Scientist: An arginine on a target helix sits within reach of a nanobody's aspartate, tyrosine and serine. The target is NADH dehydrogenase [ubiquinone] 1 beta subcomplex subunit 7, from Hydroidolina.

The target sequence is: MAATKSPFLKNAPASLPDEPSRRMIATQQEMMDAQVPLRFRDFCAHLYIPLMQCRYETSKAPWKCKEEKHEWEECEMADYYRRMRDKYRETLKKQAEEKAAAAAAAAESS

The starting nanobody is: QVQLQESGGGLVQAGGSLRLSCAVSGSSGRIIFLDWYRQAPGKQRELVASLFLGISTDYADSVKGRFTITRDNAKNTVYLQMNSLKPEDTAVYYCHAITRSLANPDILDDYWGQGTQVTVSS

Modelled complex:
């Protein structure tokens, strides 16, 4: 019944597995209450809020808040690459769908 | 075409460590992602660790702090160092690659290894 794939894919899944969706950690209300700038209302906003508070308390002294800044920057970097990965996964799924559609059309025209 | 071959699986006691290897060979485009997935019996295959362009890493929450993905460009090999192993980590581990075509950079391909069994006993 099941069609065999190429010998190089013997134990691999037929398609790229779905991944669980990610949810925002900071709520919309928390971001509004803290007056988070719109450009920072993303997955890492929960770390930006403590950074904002620290900068306010220290009058933005450049040697202060290094830990808060580092944690926020690490989150932003990880989120950026995760979003890139999601885009590449979407492209792969679309290509697989187009390939399957083309193969079905070719089989019908024979 | 890219070929991926996993090795390093086996039986290990809970709390132990194991290092998986994924040897990358064959003609390929540019490798964008090198990832580890795992599939426990009766469960869906899930992402464990991801390496973007050999530099940026991401991990599933269940393994963060215990597993580390690295790459040795000289050996063209990706590693998954697994520490503080738990029985819940028991699964077949698969290496996965996303590549960009040499001939047409808008075309992506993906490849899977055969998998290597990891069993963690209590």
């Amino acid at each position: 019944m099941a069609a065999t794939k190429s010998p190089f894919l013997k134990n691999a899944p037929a398609s790229l597995p779905d991944e669980p969706s990610r949810r925002m950690i900071a709520t919309q209300q928390e971001m509004m209450d803290a007056q988070v700038p719109l450009r920072f209302r993303d997955f890492c906003a929960h770390l930006y809020i403590p950074l904002m508070q620290c900068r306010y308390e220290t009058s933005k002294a450049p040697w202060k808040c290094k830990e808060e800044k580092h944690e926020w920057e690490e989150c932003e970097m990880a989120d950026y690459y995760r979003r890139m990965r999601d885009k590449y996964r979407e492209t792969l799924k679309k290509q697989a769908e187009e390939k399957a559609a083309a193969a079905a059309a070719a089989a019908e025209s024979s | 075409q890219v070929q991926l071959q996993e090795s390093g699986g086996g039986l290990v006691q809970a709390g132990g460590s194991l290092r998986l290897s994924c040897a990358v060979s064959g003609s390929s485009g540019r490798i964008i992602f090198l990832d580890w997935y795992r599939q426990a019996p009766g469960k869906q295959r899930e992402l464990v660790a991801s390496l973007f362009l050999g530099i940026s890493t991401d991990y599933a929450d269940s393994v963060k702090g215990r597993f580390t993905i690295t790459r040795d460009n000289a050996k063209n090999t990706v590693y998954l160092q697994m520490n503080s192993l738990k029985p819940e980590d028991t699964a077949v581990y698969y290496c996965h690659a996303i590549t960009r075509s040499l001939a047409n950079p808008d075309i992506l391909d993906d490849y899977w290894g055969q998998g290597t069994q990891v069993t963690v006993s209590s």

How do they meet?

Colleague: Every structure and outcome here is computed, and none is measured. Numbering runs sequentially along each chain, with no antibody scheme. That arginine, the target's Arg85, forms a salt bridge with binder Asp35 and hydrogen bonds with binder Tyr37 and Ser50. The nanobody's CDR loops lie along the helix, while its framework covers a loop near the target's N terminus. Each variant is compared with the reference, the best design so far.

Scientist: What happens with Phe52 to Met and Asp58 to Glu, in the binder's CDR2?

Colleague: The modelled interface holds about level, so the reference stays. As the pose shifts, flexible Met52 keeps target Tyr81 and Met84 and adds Arg85 and Tyr88. The longer acid at 58 switches its salt bridge from target Arg82 to Arg85, but approaches the like charge of Glu19. Binder Asp35 moves from target Arg85 to Arg89. Gains and losses may cancel.

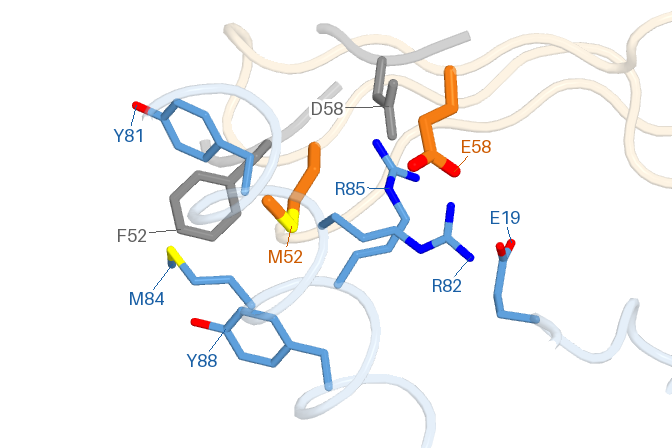
Phe52 to Met and Asp58 to Glu, with old side chains gray, new ones orange, and target residues including Glu19, Tyr81, Arg82 and Arg85 blue. The close-ups each come from a single predicted structure, whose polar contacts are dashed; the text follows the consensus of the predictions, so the two can differ.

Scientist: And Asp58 to Ser, with Ala103 to Leu and Asp110 to Glu in CDR3?

Colleague: There is little net change, and none is kept. Ser58 gives up target Arg82, Glu110 leaves target Leu92, and position 103 still has no steady partner. The pose shifts, and new packing of binder Phe52 against target Arg85 and Tyr88 may compensate.

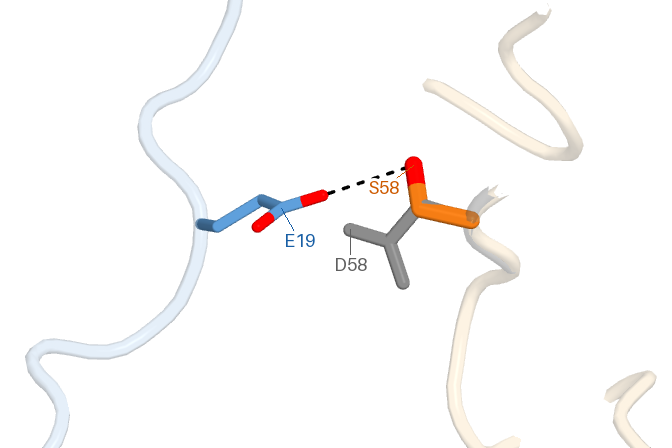
Asp58 to Ser with target Glu19, the old binder overlaid on the new pose.

Scientist: What about Ser50 to Arg, Ser56 to Thr and Ile107 to Thr?

Colleague: The modelled interface deteriorates, leaving no reliable pose. In the reference, CDR2's Ser50 hydrogen bonds to target Arg85 and Ser56 rests against target Tyr81, while CDR3's Ile107 grazes target Gln95. A long, positive side chain beside that arginine could cause crowding and repulsion.

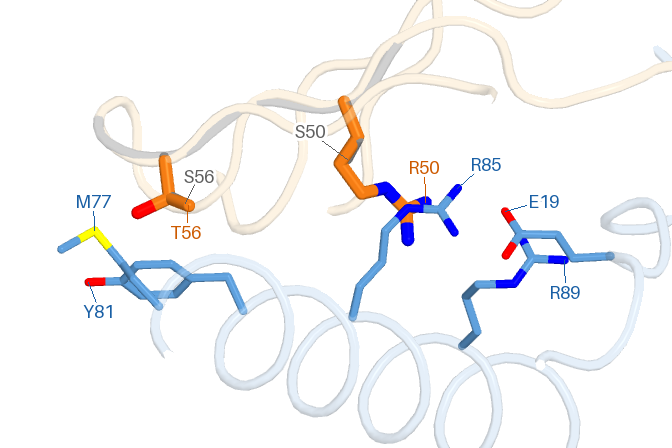
Ser50 to Arg and Ser56 to Thr, overlaid on the reference pose near target Tyr81, Arg85 and Arg89.

Scientist: How do Ile55 to Phe and Asp109 to Phe fare?

Colleague: The modelled interface worsens. Binder Ile55 only brushes target Tyr81, as binder Asp109 does target Leu92. Aromatic rings might seem suited to those neighbours, but the variant cannot be placed confidently, and such faint contacts don't explain why.

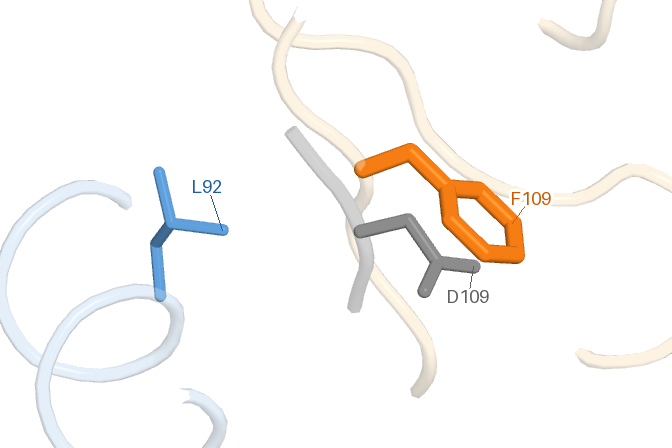
Asp109 to Phe beside target Leu92.

Scientist: What of Ile32 to Leu in CDR1, with Phe52 to Tyr and Ser56 to Val?

Colleague: The modelled interface improves, and this becomes the reference. The partners are unchanged: Leu32 meets target Tyr88, Tyr52 meets target Tyr81 and Met84, and Val56 meets target Tyr81. Binder Ser50 even loses its hydrogen bond to target Arg85. A better fit against this largely nonpolar patch is plausible, but no single mutation can take the credit.

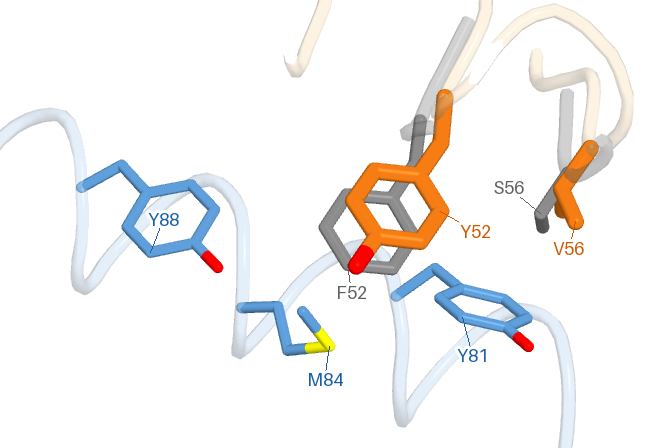
Phe52 to Tyr and Ser56 to Val with target Tyr81, Met84 and Tyr88.

Scientist: From there, Leu32 to Glu, Phe33 to Met and Ile107 to Pro?

Colleague: The modelled interface deteriorates sharply, and the pose becomes uncertain. Binder Leu32 and Phe33 normally lie against target Tyr88, with Phe33 also on target Arg85. A charge at 32 may suit that packing poorly, and proline could constrain CDR3.

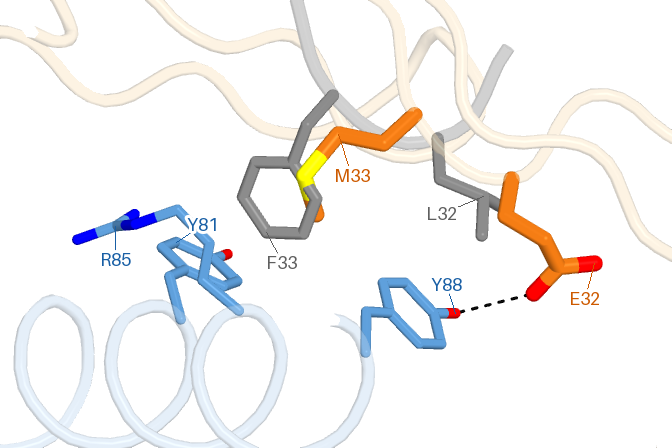
Phe33 to Met and Leu32 to Glu near target Tyr81, Arg85 and Tyr88.

Scientist: And Leu32 to Phe, Ile107 to Asp and Asp110 to Tyr?

Colleague: That gives a far worse modelled interface, with no dependable placement. The original residues meet target Tyr88, Gln95 (faintly) and Leu92, respectively. The rings may be too bulky where smaller side chains already touch the helix, though the relocated charge could matter too.

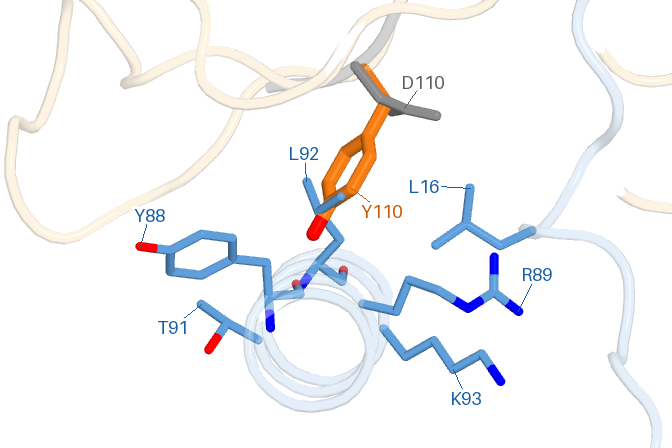
Asp110 to Tyr, overlaid on the reference pose near target Leu16, Arg89 and Leu92.

Scientist: What comes of Phe33 to Trp, Asp58 to Ala and Leu108 to Phe?

Colleague: A large deterioration in the modelled interface, and no trustworthy pose. Alanine cannot keep the salt bridge to target Arg82. Binder Leu108 nestles among target Tyr88, Thr91 and Leu92, where a rigid ring may fit badly, and tryptophan adds bulk beside target Arg85. Since an earlier variant loses Asp58 and holds level, bulk seems the likelier problem.

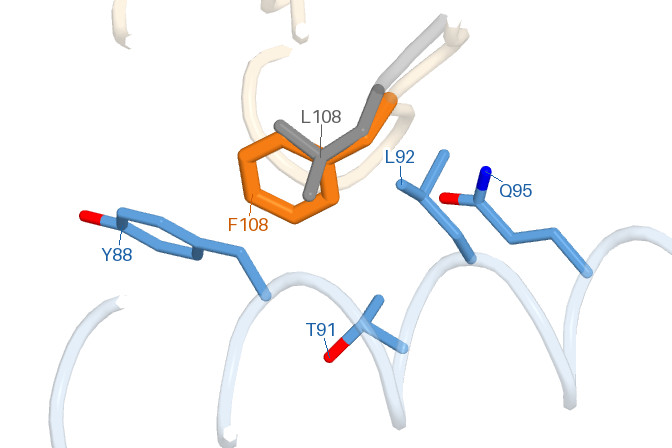
Leu108 to Phe with target Tyr88, Thr91, Leu92 and Gln95.

Scientist: How about Leu32 to Ile with Phe33 to Gln?

Colleague: The modelled interface deteriorates greatly, and the binder's position is unresolved. Ile32 restores the starting residue, so suspicion falls on polar glutamine replacing the ring against target Arg85 and Tyr88, though the variant doesn't isolate it.

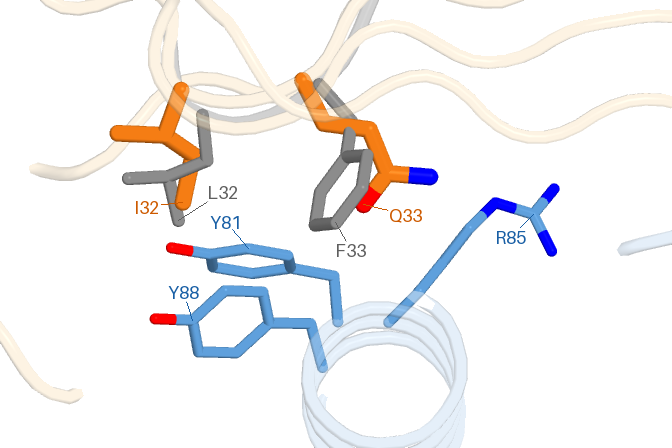
Phe33 to Gln and Leu32 to Ile, overlaid on the reference pose by target Tyr81, Arg85 and Tyr88.

Scientist: And Phe33 to Tyr, Asp35 to His and Leu108 to His?

Colleague: Again the modelled interface is far poorer, without a settled pose. His35 lacks the negative charge that pairs with target Arg85, His108 brings polarity beside target Leu92, and Tyr33 adds a hydroxyl to a packed ring. Any of these could contribute.

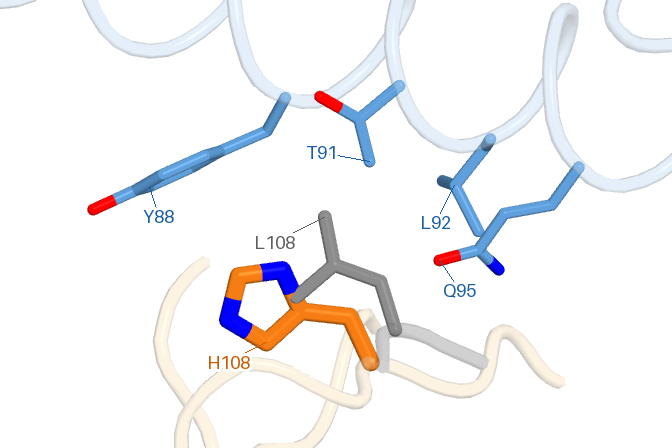
Leu108 to His, overlaid on the reference pose among target Tyr88, Thr91, Leu92 and Gln95.

Scientist: What do Ser28 to Thr and Leu53 to Gly do?

Colleague: They improve the modelled interface, and both join the reference. Neither position, in CDR1 and CDR2 respectively, touches the target steadily before or after, so contacts don't explain the gain. Glycine might let CDR2 settle differently.

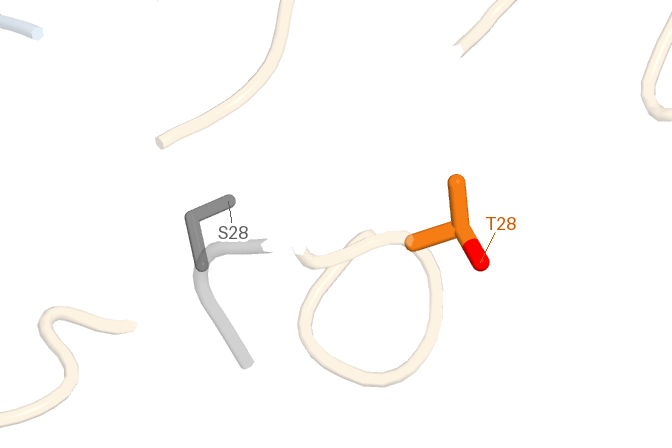
Ser28 to Thr, the old binder overlaid on the new pose, with no target residue near enough to draw.

Scientist: What about Phe33 to Gly, Arg100 to Gln and Ile107 to Leu?

Colleague: The modelled interface improves, and all three are carried forward. Gly33 gives up packing against target Tyr81, Arg85 and Tyr88, and CDR3's Gln100 loses the hydrogen bond to target Tyr88. However, binder Tyr52 moves from target Tyr81 onto Arg85 and Tyr88, binder Ser50 gains packing against that arginine, and Leu107 now rests on target Gln95. Removing the side chain at 33 may make room for Tyr52, as the larger replacements would not, though they also come with different companion mutations.

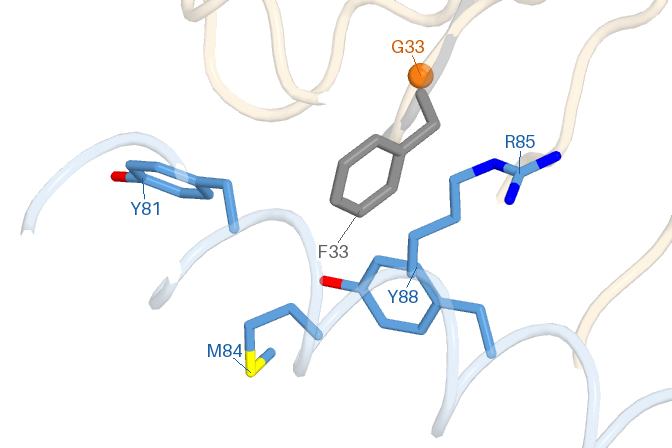
Phe33 to Gly with target Tyr81, Met84, Arg85 and Tyr88.

Scientist: Then Ile55 to Gly, Thr57 to Pro and Leu107 to Ile?

Colleague: The modelled interface deteriorates severely, with no credible pose. Binder Ile55 by now covers target Met77, Ala78 and Tyr81, packing that glycine cannot supply. Binder Thr57 makes a backbone hydrogen bond to target Arg82, which proline could disturb. Ile107 may also loosen the contact with target Gln95.

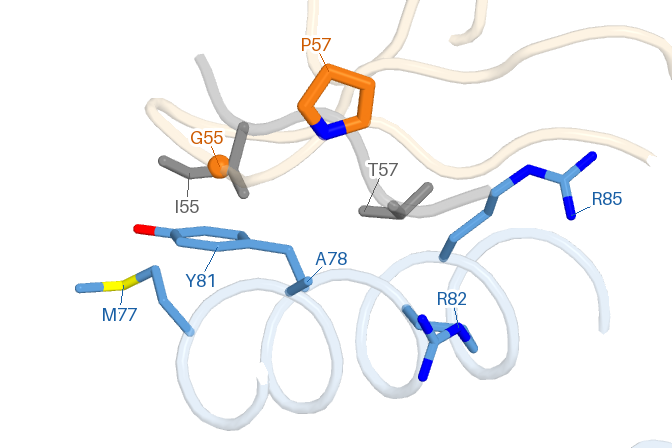
Ile55 to Gly and Thr57 to Pro, overlaid on the reference pose by target Met77, Ala78, Tyr81 and Arg82.

Scientist: How does Ser50 to Phe fare with Asp106 to Asn and Leu107 to Ile?

Colleague: The modelled interface is much worse, and its geometry is unclear. Small Ser50 sits against target Arg85 and hydrogen bonds to it, so phenylalanine removes the hydroxyl and probably crowds the site. Both CDR3 mutations are near target Gln95, which Asp106 only skims.

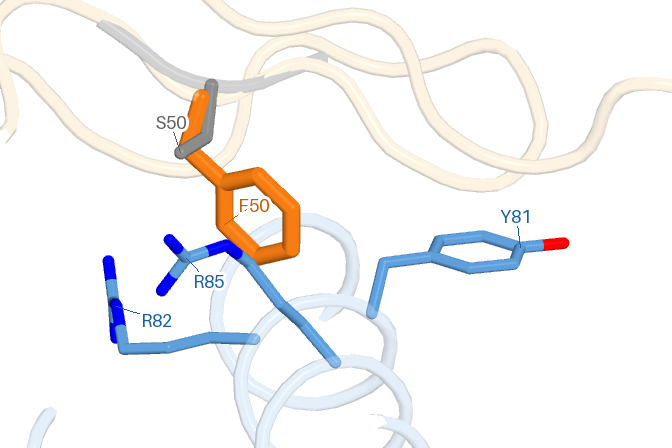
Ser50 to Phe, overlaid on the reference pose near target Tyr81, Arg82 and Arg85.

Scientist: And Leu32 to Met, Ser50 to Glu and Tyr52 to Gln?

Colleague: A steep decline in the modelled interface follows, with no firm placement. Glutamate could in principle pair with target Arg85, but may be too long for serine's space. Gln52 also removes the ring lying against target Arg85 and Tyr88, while Met32 alters another contact with that tyrosine.

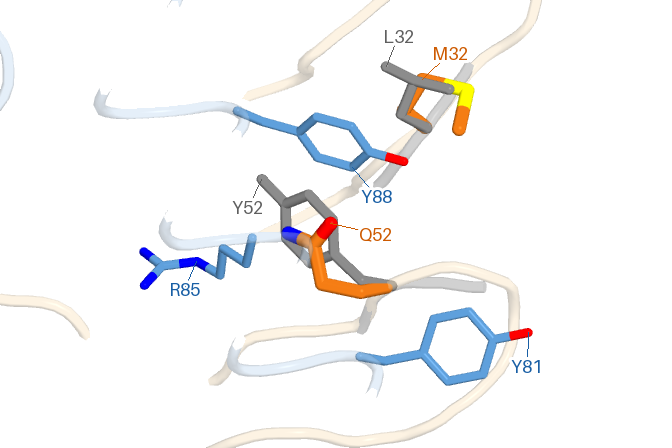
Tyr52 to Gln and Leu32 to Met, overlaid on the reference pose by target Tyr81, Arg85 and Tyr88.

Scientist: What happens with Ile55 to Asp, His96 to Leu and Leu107 to Pro?

Colleague: The modelled interface deteriorates heavily, leaving the pose in doubt. Aspartate probably suits the nonpolar surface of target Met77, Ala78 and Tyr81 poorly, and proline could distort CDR3 near target Gln95. Binder His96 has only a glancing contact with target Leu16, so its part is unclear.

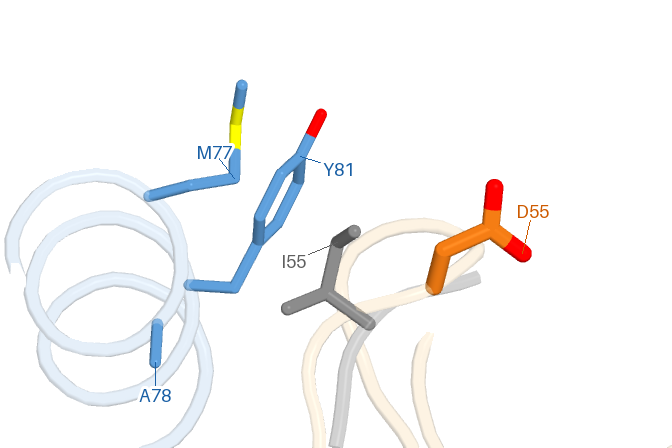
Ile55 to Asp, overlaid on the reference pose beside target Met77, Ala78 and Tyr81.

Scientist: What of Gly53 to Leu, Thr57 to Ile and Asp110 to Tyr?

Colleague: This modelled interface is far worse too, and no pose is convincing. Leu53 reverses part of an earlier gain, Ile57 replaces a small polar group against target Tyr81 and Arg82, and Tyr110 again puts a ring by target Leu92. Added bulk is a plausible common cause.

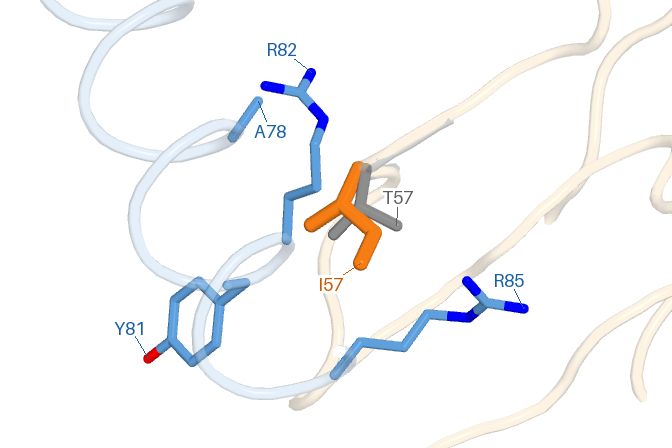
Thr57 to Ile, overlaid on the reference pose near target Ala78, Tyr81, Arg82 and Arg85.

Scientist: And Val56 to Ile with Asp110 to Ser?

Colleague: The modelled interface deteriorates sharply, with no reliable pose despite the modest mutations. Binder Val56 just brushes target Ala78, and binder Asp110 lies against target Leu92. Those contacts don't explain so large a loss, particularly as the earlier Glu110 variant loses the latter and holds level.

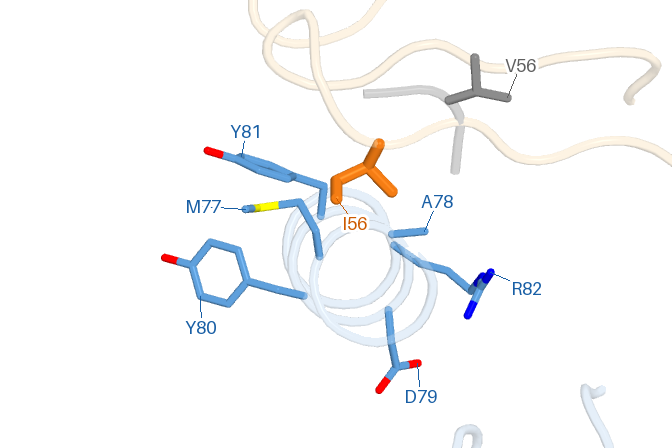
Val56 to Ile, overlaid on the reference pose near target Met77, Ala78, Tyr81 and Arg82.

Scientist: Which design comes out best?

Colleague: The one that adds Gly33, Gln100 and Leu107 to the previously kept Leu32, Tyr52, Val56, Thr28 and Gly53. Its modelled interface is far better than the starting one, although the prediction is only moderately confident.

Its sequence is: QVQLQESGGGLVQAGGSLRLSCAVSGSTGRILGLDWYRQAPGKQRELVASLYGGIVTDYADSVKGRFTITRDNAKNTVYLQMNSLKPEDTAVYYCHAITQSLANPDLLDDYWGQGTQVTVSS

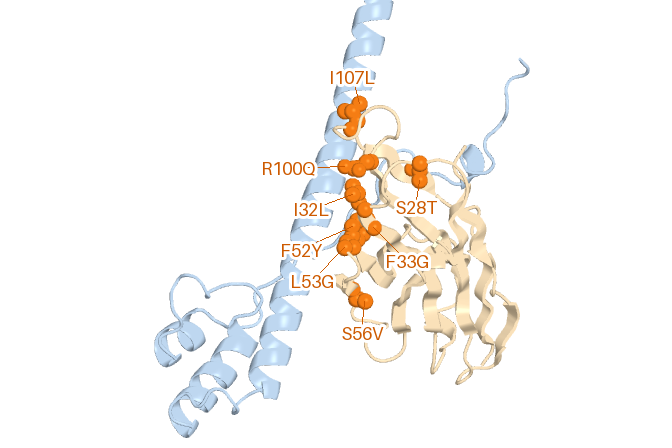
The whole final complex, with the target pale blue, the binder pale orange, and side chains that differ from the start as orange spheres.

Scientist: So what does this target want from a binder?

Colleague: The predictions favor acids and hydrogen bonding groups facing its arginines. Binder Asp35, Tyr37 and a small Ser50 surround target Arg85, while binder Asp58 pairs with target Arg22 and Arg82.

Along the helix, they favor closely fitted packing: aliphatic Ile55 on target Met77, Ala78 and Tyr81, compact Thr57 on target Tyr81 and Arg82, and aromatic Tyr52 on target Arg85 and Tyr88, accompanied by glycines at binder positions 33 and 53. The binder's aliphatic Leu32, Ile98, Leu107 and Leu108 cover the stretch from target Tyr88 to Gln95. Framework Arg45 and Trp112 hold the target loop around Pro13 and Pro17, though no variant tests the framework.

The predictions disfavor variants with large side chains at binder position 50, acids at 32 or 55, rings at 108 or 110, or proline at 57 or 107. Those mutations all come with others, so each caution is an inference.